# Mutating a helical minibinder against a tetratricopeptide repeat protein

The binder covers a largely hydrophobic surface of helices and connecting loops, with some charged side chains among them. This surface belongs to a tetratricopeptide repeat family protein from Carnobacterium maltaromaticum, possibly one domain of it. All structures and binding outcomes here are computed, and none has been tested by experiment.

Target sequence: MNSNYNSAIFNQVKLLCATYKHKEAHDLLVKEIDVKKLEKSYEIKKYHYYLGLTELIANKNFTEAHYYFNLVLSDKSESHIELIDVLATKGVGIAYVLNFDLNKALTYYEKALSQLEELIENLGEIKDSVDITSVYFNSAKFYS

Starting binder, 67 residues: SLKLSIELALRAVRIIASSPSAYEEVIRLASEGVSSLDELIEVIVRVLRKYGASEEIVEVVRSTPRE

The two are predicted to dock like this:
Amino acid sequence: MNSNYNSAIFNQVKLLCATYKHKEAHDLLVKEIDVKKLEKSYEIKKYHYYLGLTELIANKNFTEAHYYFNLVLSDKSESHIELIDVLATKGVGIAYVLNFDLNKALTYYEKALSQLEELIENLGEIKDSVDITSVYFNSAKFYS
Amino acid sequence: SLKLSIELALRAVRIIASSPSAYEEVIRLASEGVSSLDELIEVIVRVLRKYGASEEIVEVVRSTPRE
């Protein structure tokens, strides 16, 4: 049951990031997930997203983070924008802020917002009580 | 919300990018010995407040590493 194990590891990585333990999250991710054995597109995208996030935050590896986020964005397995694509685009924006390229950061934040609007329209109406933070959590959980 | 957080992050970047003095202050303070991401974020927050950012914008910037 590699899928259940991988889901548990991704959930652990998410929790470590949420509690500011990005170095531990990175070490867990690279130790426990063999990307070559991932079969599902959403697992491959999730792996690259968290690798980008943890490299960016824990290691300040802006070039590596940008590369991993672009591996998410270049994956066209799905014909529609997914939440992980929005997160990766935002991740590129954050990487540009931290590398002091504010013009490119603006471009990527605007792109992330456009992508999110497209995603929301594609999902149909979500009740007015929808917490976008909760959609963010639930979509990360959904794609875990 | 993710939409609101992206909109507020965009405003934060605009505040700094549209003011040469804000941009240079962030660069100067960051280069003076910031040793962690948390310190860099607090530099950005300090400059944002100086240049009139709302507390909503500040909170989004502070929460960015958590997500």
């Amino acid at each position: 049951m590699n899928s259940n194990y991988n889901s548990a590891i991704f959930n652990q990585v998410k929790l470590l990031c949420a509690t500011y333990k990005h170095k531990e999250a990175h070490d867990l991710l690279v130790k426990e997930i063999d990307v070559k054995k991932l079969e599902k597109s959403y697992e491959i995208k999730k792996y690259h997203y968290y690798l980008g996030l943890t490299e960016l935050i824990a290691n300040k590896n802006f070039t590596e983070a940008h590369y991993y986020f672009n591996l998410v964005l270049s994956d066209k397995s799905e014909s529609h924008i997914e939440l992980i694509d929005v997160l990766a685009t935002k991740g590129v924006g954050i990487a540009y802020v931290l590398n002091f390229d504010l013009n490119k950061a603006l471009t990527y934040y605007e792109k992330a917002l456009s992508q999110l609007e497209e995603l929301i329209e594609n999902l149909g109406e979500i009740k007015d009580s929808v917490d976008i933070t909760s959609v963010y959590f639930n979509s990360a959980k959904f794609y875990s | 919300s993710l939409k609101l957080s992206i909109e507020l992050a965009l405003r934060a970047v605009r505040i700094i990018a549209s003011s040469p003095s804000a941009y240079e202050e962030v660069i100067r303070l960051a280069s003076e010995g910031v040793s962690s991401l948390d310190e860099l974020i607090e530099v950005i927050v300090r400059v944002l407040r100086k240049y009139g950012a709302s507390e909503e914008i500040v909170e989004v910037v502070r929460s960015t590493p958590r997500e």

Each variant carries one binder mutation and is compared with the parent sequence, the best design up to that point.

## L2K

Taken on its own, L2K is predicted to disfavor binding. The parent's L2, at the start of helix 1, rests against target L87, L116 and I132, whereas the variant has no reliable bound structure. A charged lysine is probably a poor match for this nonpolar patch.

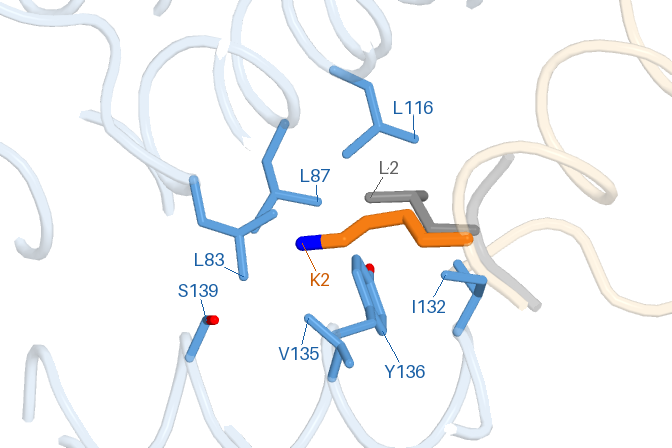
L2K laid onto the parent's pose near target L87, L116 and I132, with the old side chain gray, the new one orange and target residues blue. Dashes in these pictures mark polar contacts in a single prediction; only those that persist from model to model count as bonds in the text.

## R66W

Predicted affinity for the target after R66W is essentially unchanged. In helix 4, tryptophan keeps arginine's packing and hydrogen bonding with target Y20 and also reaches I57. Binder R62 gains a backbone hydrogen bond to Y20, while binder P65 loses one to target H22. These changes may offset each other, and R66 stays.

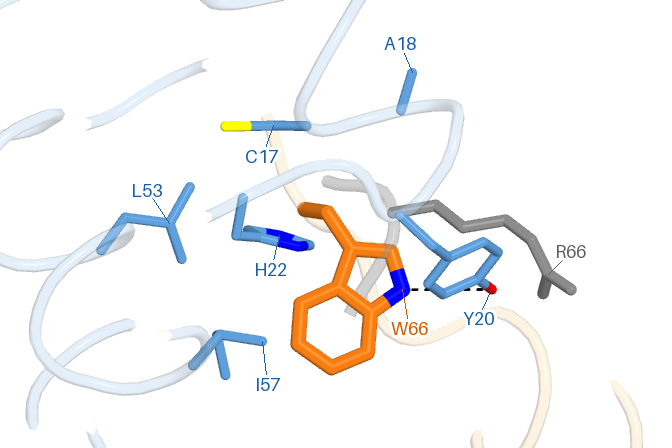
R66W with target Y20, H22 and I57.

## I16V

The I16V variant shows poorer predicted binding. I16 in helix 1 lies against target L102, and with valine the complex cannot be modelled with confidence. The shorter side chain may not reach far enough to cover that leucine.

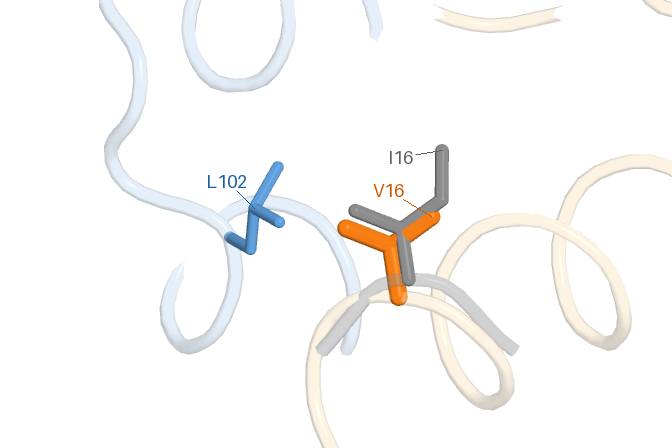
I16V beside target L102.

## L37I

By itself, L37I appears to favor binding strongly in the model. In helix 3, isoleucine retains leucine's contacts with target I57 and L98 and adds K60. Elsewhere, binder I6 meets target K90, R62 makes a backbone hydrogen bond to Y20, and R66 packs against A18 while losing its hydrogen bond to Y20.

The two side chains are the same size, so the likely advantage is shape: branching at the beta carbon may seat this helix better. L37I enters the parent sequence.

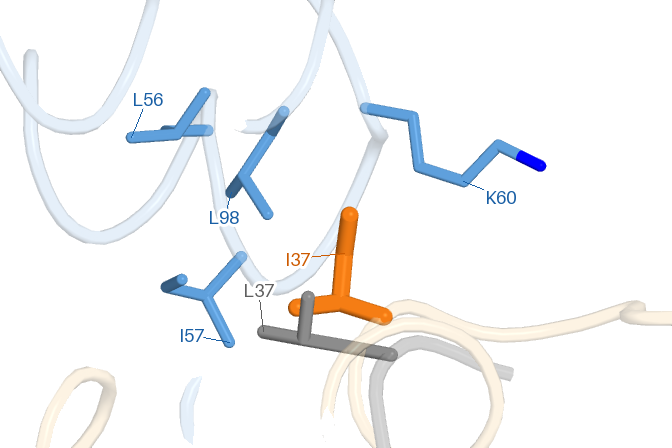
L37I among target L56, I57, K60 and L98.

## L2V

Computed affinity after L2V is sharply reduced. Valine still touches target L116 but trades L87 for L83. Together with L2K, this suggests that position 2 needs both nonpolar character and the reach of leucine.

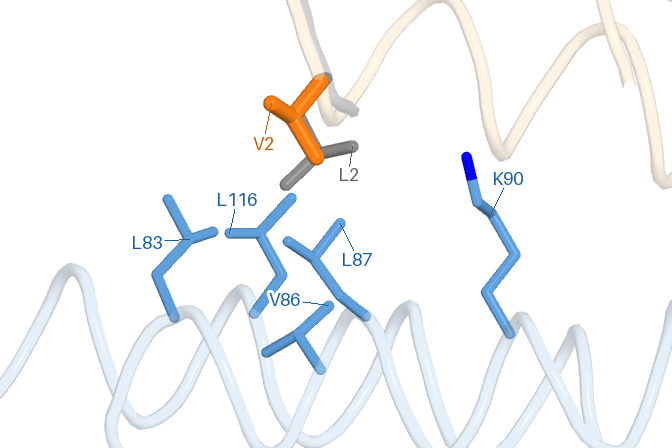
L2V with target L83, L87 and L116.

## S35V

The S35V variant is predicted to bind more poorly. S35, in the loop before helix 3, only grazes target K60, and valine makes no consistent target contact. So small a change in contacts explains little; serine may simply suit the loop's conformation better.

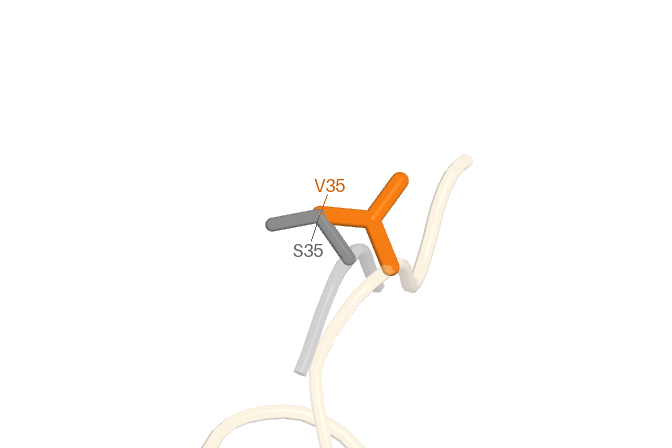
S35V, with no target residue close enough to be drawn.

## L40I

On its own, L40I is expected to favor binding by a wide margin. Both leucine and isoleucine at this helix 3 position contact target L98 and F100, so the visible differences lie elsewhere. Binder Y23 gains a hydrogen bond to the backbone of target L102, and binder I44 reaches F100. Hydrogen bonding to target Y20 passes from the R62 backbone to R66.

Isoleucine's shape may let its neighbors settle more closely around the target's F100 loop. L40I is carried forward alongside L37I.

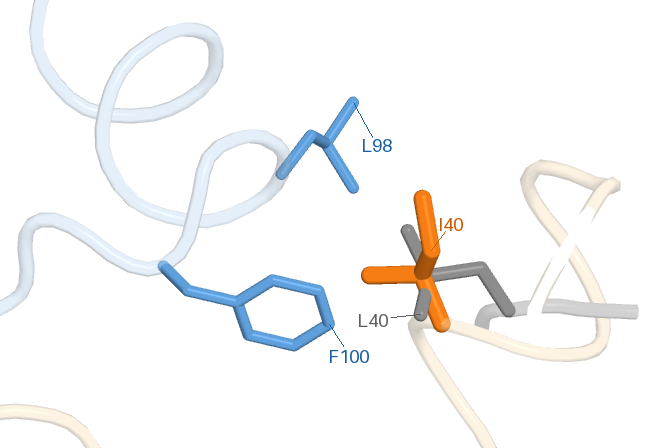
L40I against target L98 and F100.

## E7V

Modelled affinity after E7V is greatly reduced. E7 in helix 1 leans on target L113, and the valine variant yields no dependable complex. A nonpolar replacement might seem suited to a leucine neighbor, but valine is shorter, uncharged and less favorable in a helix, any of which could matter.

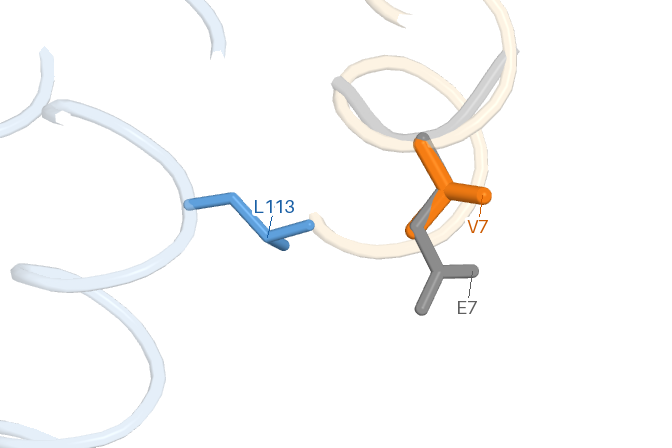
E7V laid onto the parent's pose beside target L113.

## P65A

The P65A variant shows about the same predicted binding. Like proline, alanine in helix 4 contacts target I57 and makes a backbone hydrogen bond to H22, so the ring seems dispensable. Binder R62 regains its backbone hydrogen bond to target Y20, while Y23 loses its bond to the L102 backbone. The parent keeps P65.

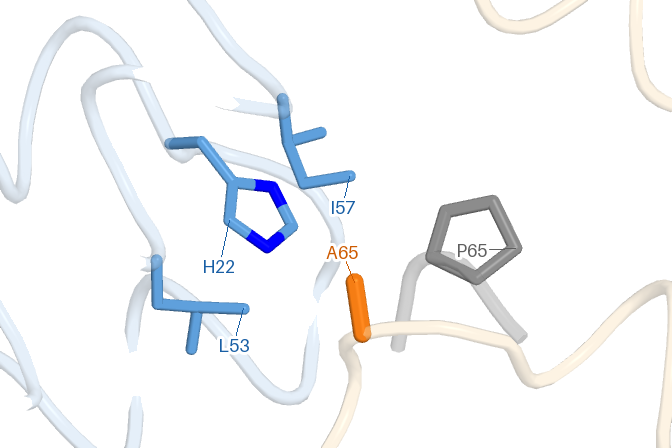
P65A with target H22, L53 and I57.

## E7K

In isolation, E7K is predicted to disfavor binding strongly. Lysine is long and helix-friendly and could in principle pair with nearby target E117, yet no trustworthy pose emerges. Both replacements remove the negative charge at position 7, which may be what matters, though glutamate's packing against target L113 does not explain why.

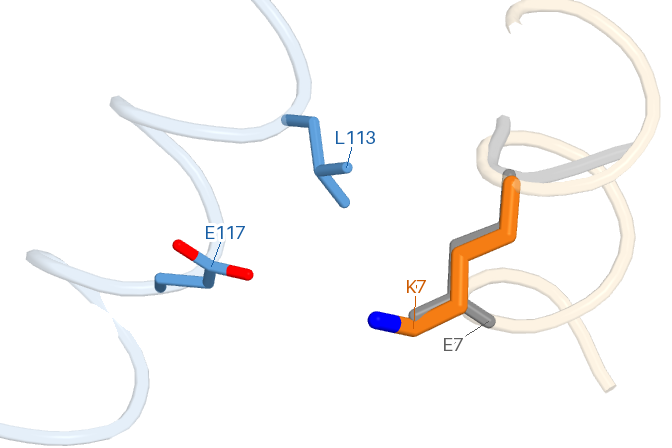
E7K laid onto the parent's pose near target L113 and E117.

## T64S

Predicted affinity after T64S is improved. Serine lacks threonine's methyl group but maintains the helix 4 contact with target I94. Binder I41 now meets target L98, and hydrogen bonding to Y20 shifts from R66 back to the R62 backbone. The smaller residue may let helices 3 and 4 fit the target more closely. T64S joins the parent sequence.

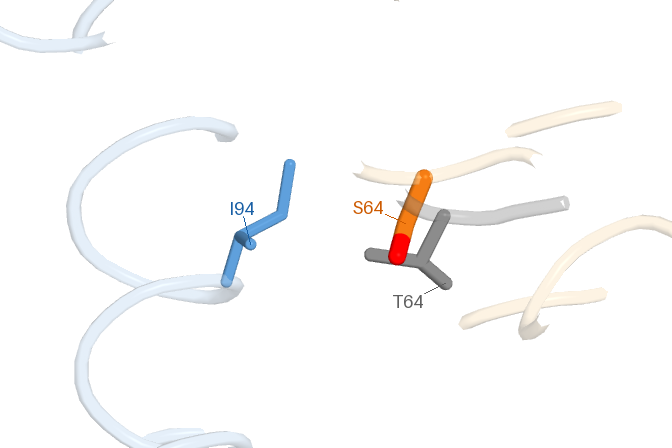
T64S beside target I94.

## I6L

The I6L variant leaves computed binding roughly unchanged. In helix 1, leucine keeps isoleucine's contacts with target K90, A112 and L113 and extends to Y109 and L116. Touching more residues does not necessarily mean a better fit, and this site seems to accept either shape. I6 remains.

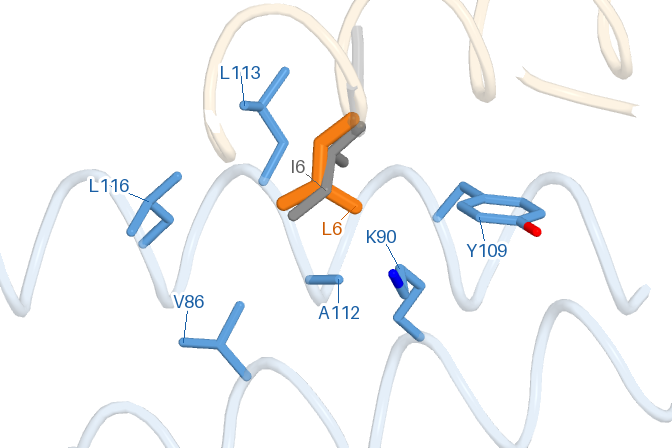
I6L among target K90, Y109, A112, L113 and L116.

## Y23K

Taken alone, Y23K is expected to disfavor binding. Y23 in helix 2 lies against target L102 and hydrogen bonds to the backbone at F100 and L102. Lysine preserves only the packing. Binder I27 also loses contact with F100, and S35 loses a backbone hydrogen bond to target K60. A flexible chain probably cannot anchor this loop as a rigid ring with a hydroxyl does.

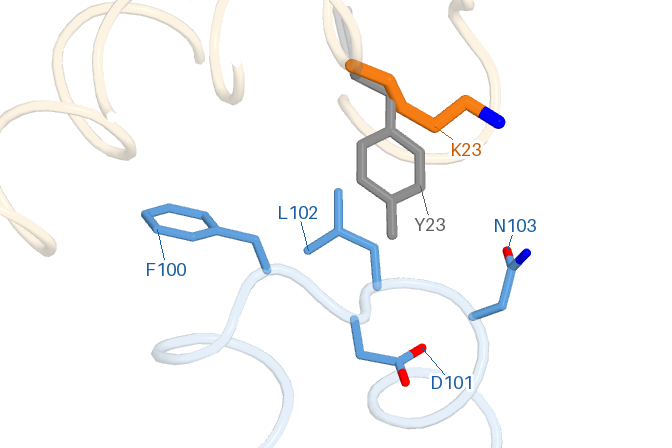
Y23K beside the target's F100, D101, L102 and N103.

## K3P

Computed affinity after K3P is much reduced. K3 in helix 1 rests on target L116, and the proline variant has no convincing bound arrangement. Proline removes the long side chain and constrains the backbone, which could also displace the neighboring binder L2.

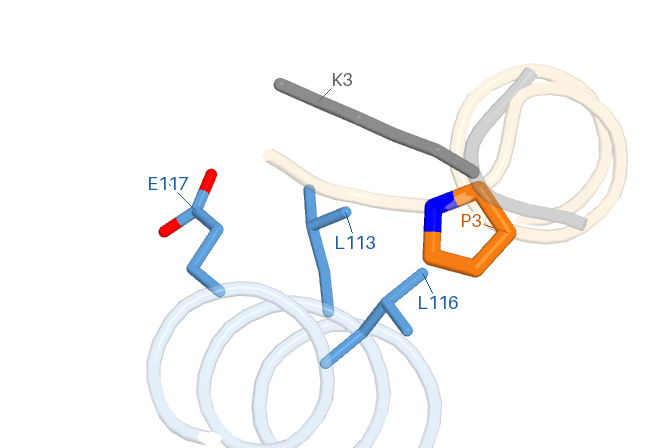
K3P laid onto the parent's pose near target L113, L116 and E117.

## Y23L

The Y23L variant shows far poorer predicted binding, and its placement on the target is uncertain. Leucine could in principle pack against target L102, but it has no hydroxyl to offer the loop backbone. As with Y23K, the inference is that packing alone cannot replace tyrosine's hydrogen bonds.

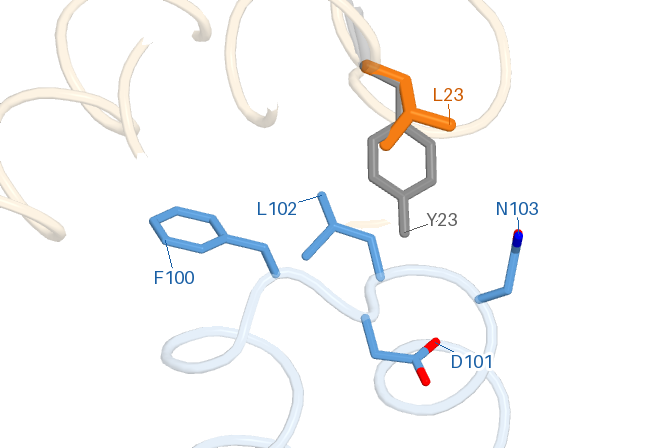
Y23L laid onto the parent's pose beside target F100 through N103.

## I40V

By itself, I40V appears to disfavor binding in the model. Valine still contacts target L98 and F100, but neighboring binder I41 loses L98. Since isoleucine outperforms both leucine and valine, position 40 seems to need beta branching and the extra carbon together.

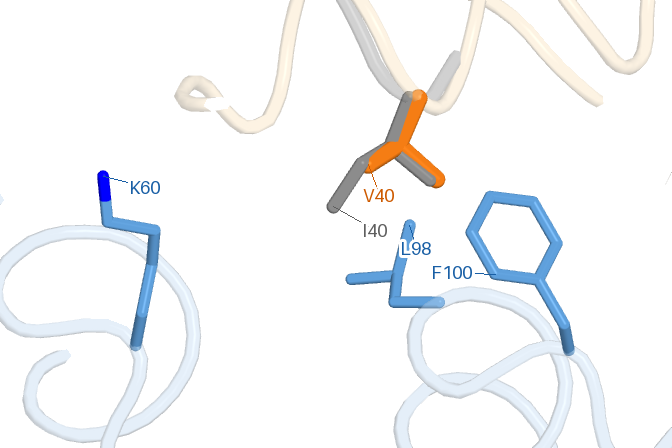
I40V with target K60, L98 and F100.

## V13A

Predicted affinity after V13A drops steeply. V13 in helix 1 nestles among target L102, A105, L106 and Y109, and the alanine variant cannot be placed reliably. Removing valine's methyl groups probably leaves a gap in this hydrophobic cluster.

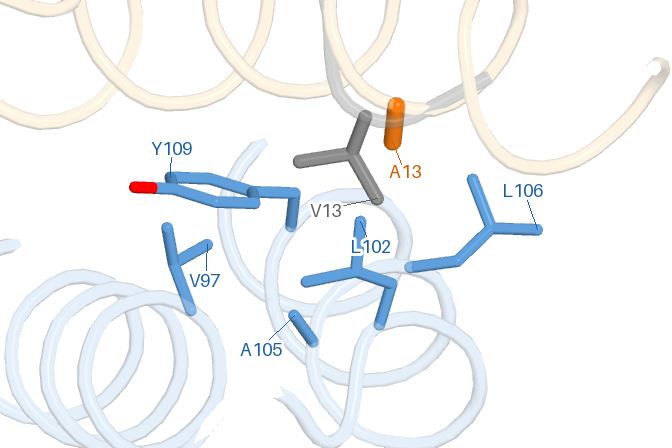
V13A laid onto the parent's pose among target L102, A105, L106 and Y109.

## I37V

The I37V variant shows essentially unchanged predicted binding. Valine keeps the contacts with target I57, K60 and L98. Elsewhere, binder V13 loses target A105, Y23 loses its hydrogen bond to the L102 backbone, and S35 loses its backbone bond to K60, at no clear cost. This supports branching, more than size, as the useful feature at position 37. I37 stays.

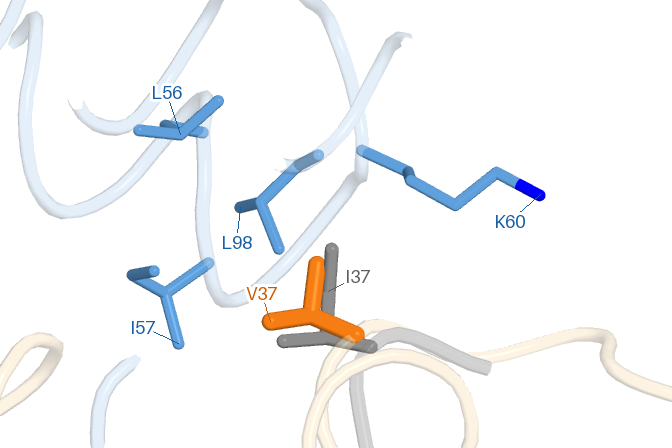
I37V among target L56, I57, K60 and L98.

## The overall best design

The best design combines L37I, L40I and T64S. Its interface is modelled with confidence, and its predicted binding is far better than that of the starting binder.

Final sequence: SLKLSIELALRAVRIIASSPSAYEEVIRLASEGVSSIDEIIEVIVRVLRKYGASEEIVEVVRSSPRE

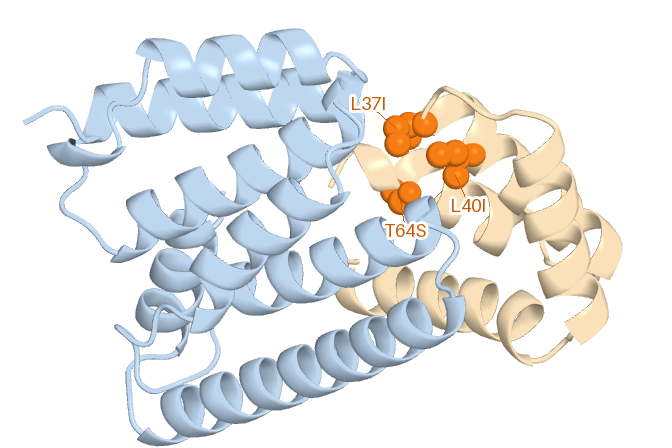
The final complex, with the target pale blue, the binder pale orange and the side chains that differ from the start as orange spheres.

## What this target wants from a binder

Along binder helix 1, the predictions favor well-fitted nonpolar side chains: L2 against target L87 and L116, V13 in the cluster around L106 and Y109, and I16 against L102. Position 6 accepts isoleucine or leucine. K3 and E7 are favored over the replacements tried. Binder L10 packs against target L106 and Y109, and R14 forms a salt bridge with E110, though neither is tested by mutation.

Around the target's F100 loop and the adjacent I57 and L98, the models favor tyrosine at binder position 23 for its hydrogen bonds to the target backbone, isoleucine at 40, and isoleucine or valine at 37. In helix 4, a small serine at 64 is preferred against target I94, while position 65 tolerates alanine and 66 tolerates tryptophan.

The predictions argue against shortening the side chains at 2, 13, 16 or 40, and against lysine at 2, proline at 3, valine or lysine at 7, lysine or leucine at 23, and valine at 35. They favor small adjustments of shape in helices 3 and 4 that leave the helix 1 contacts and Y23 in place.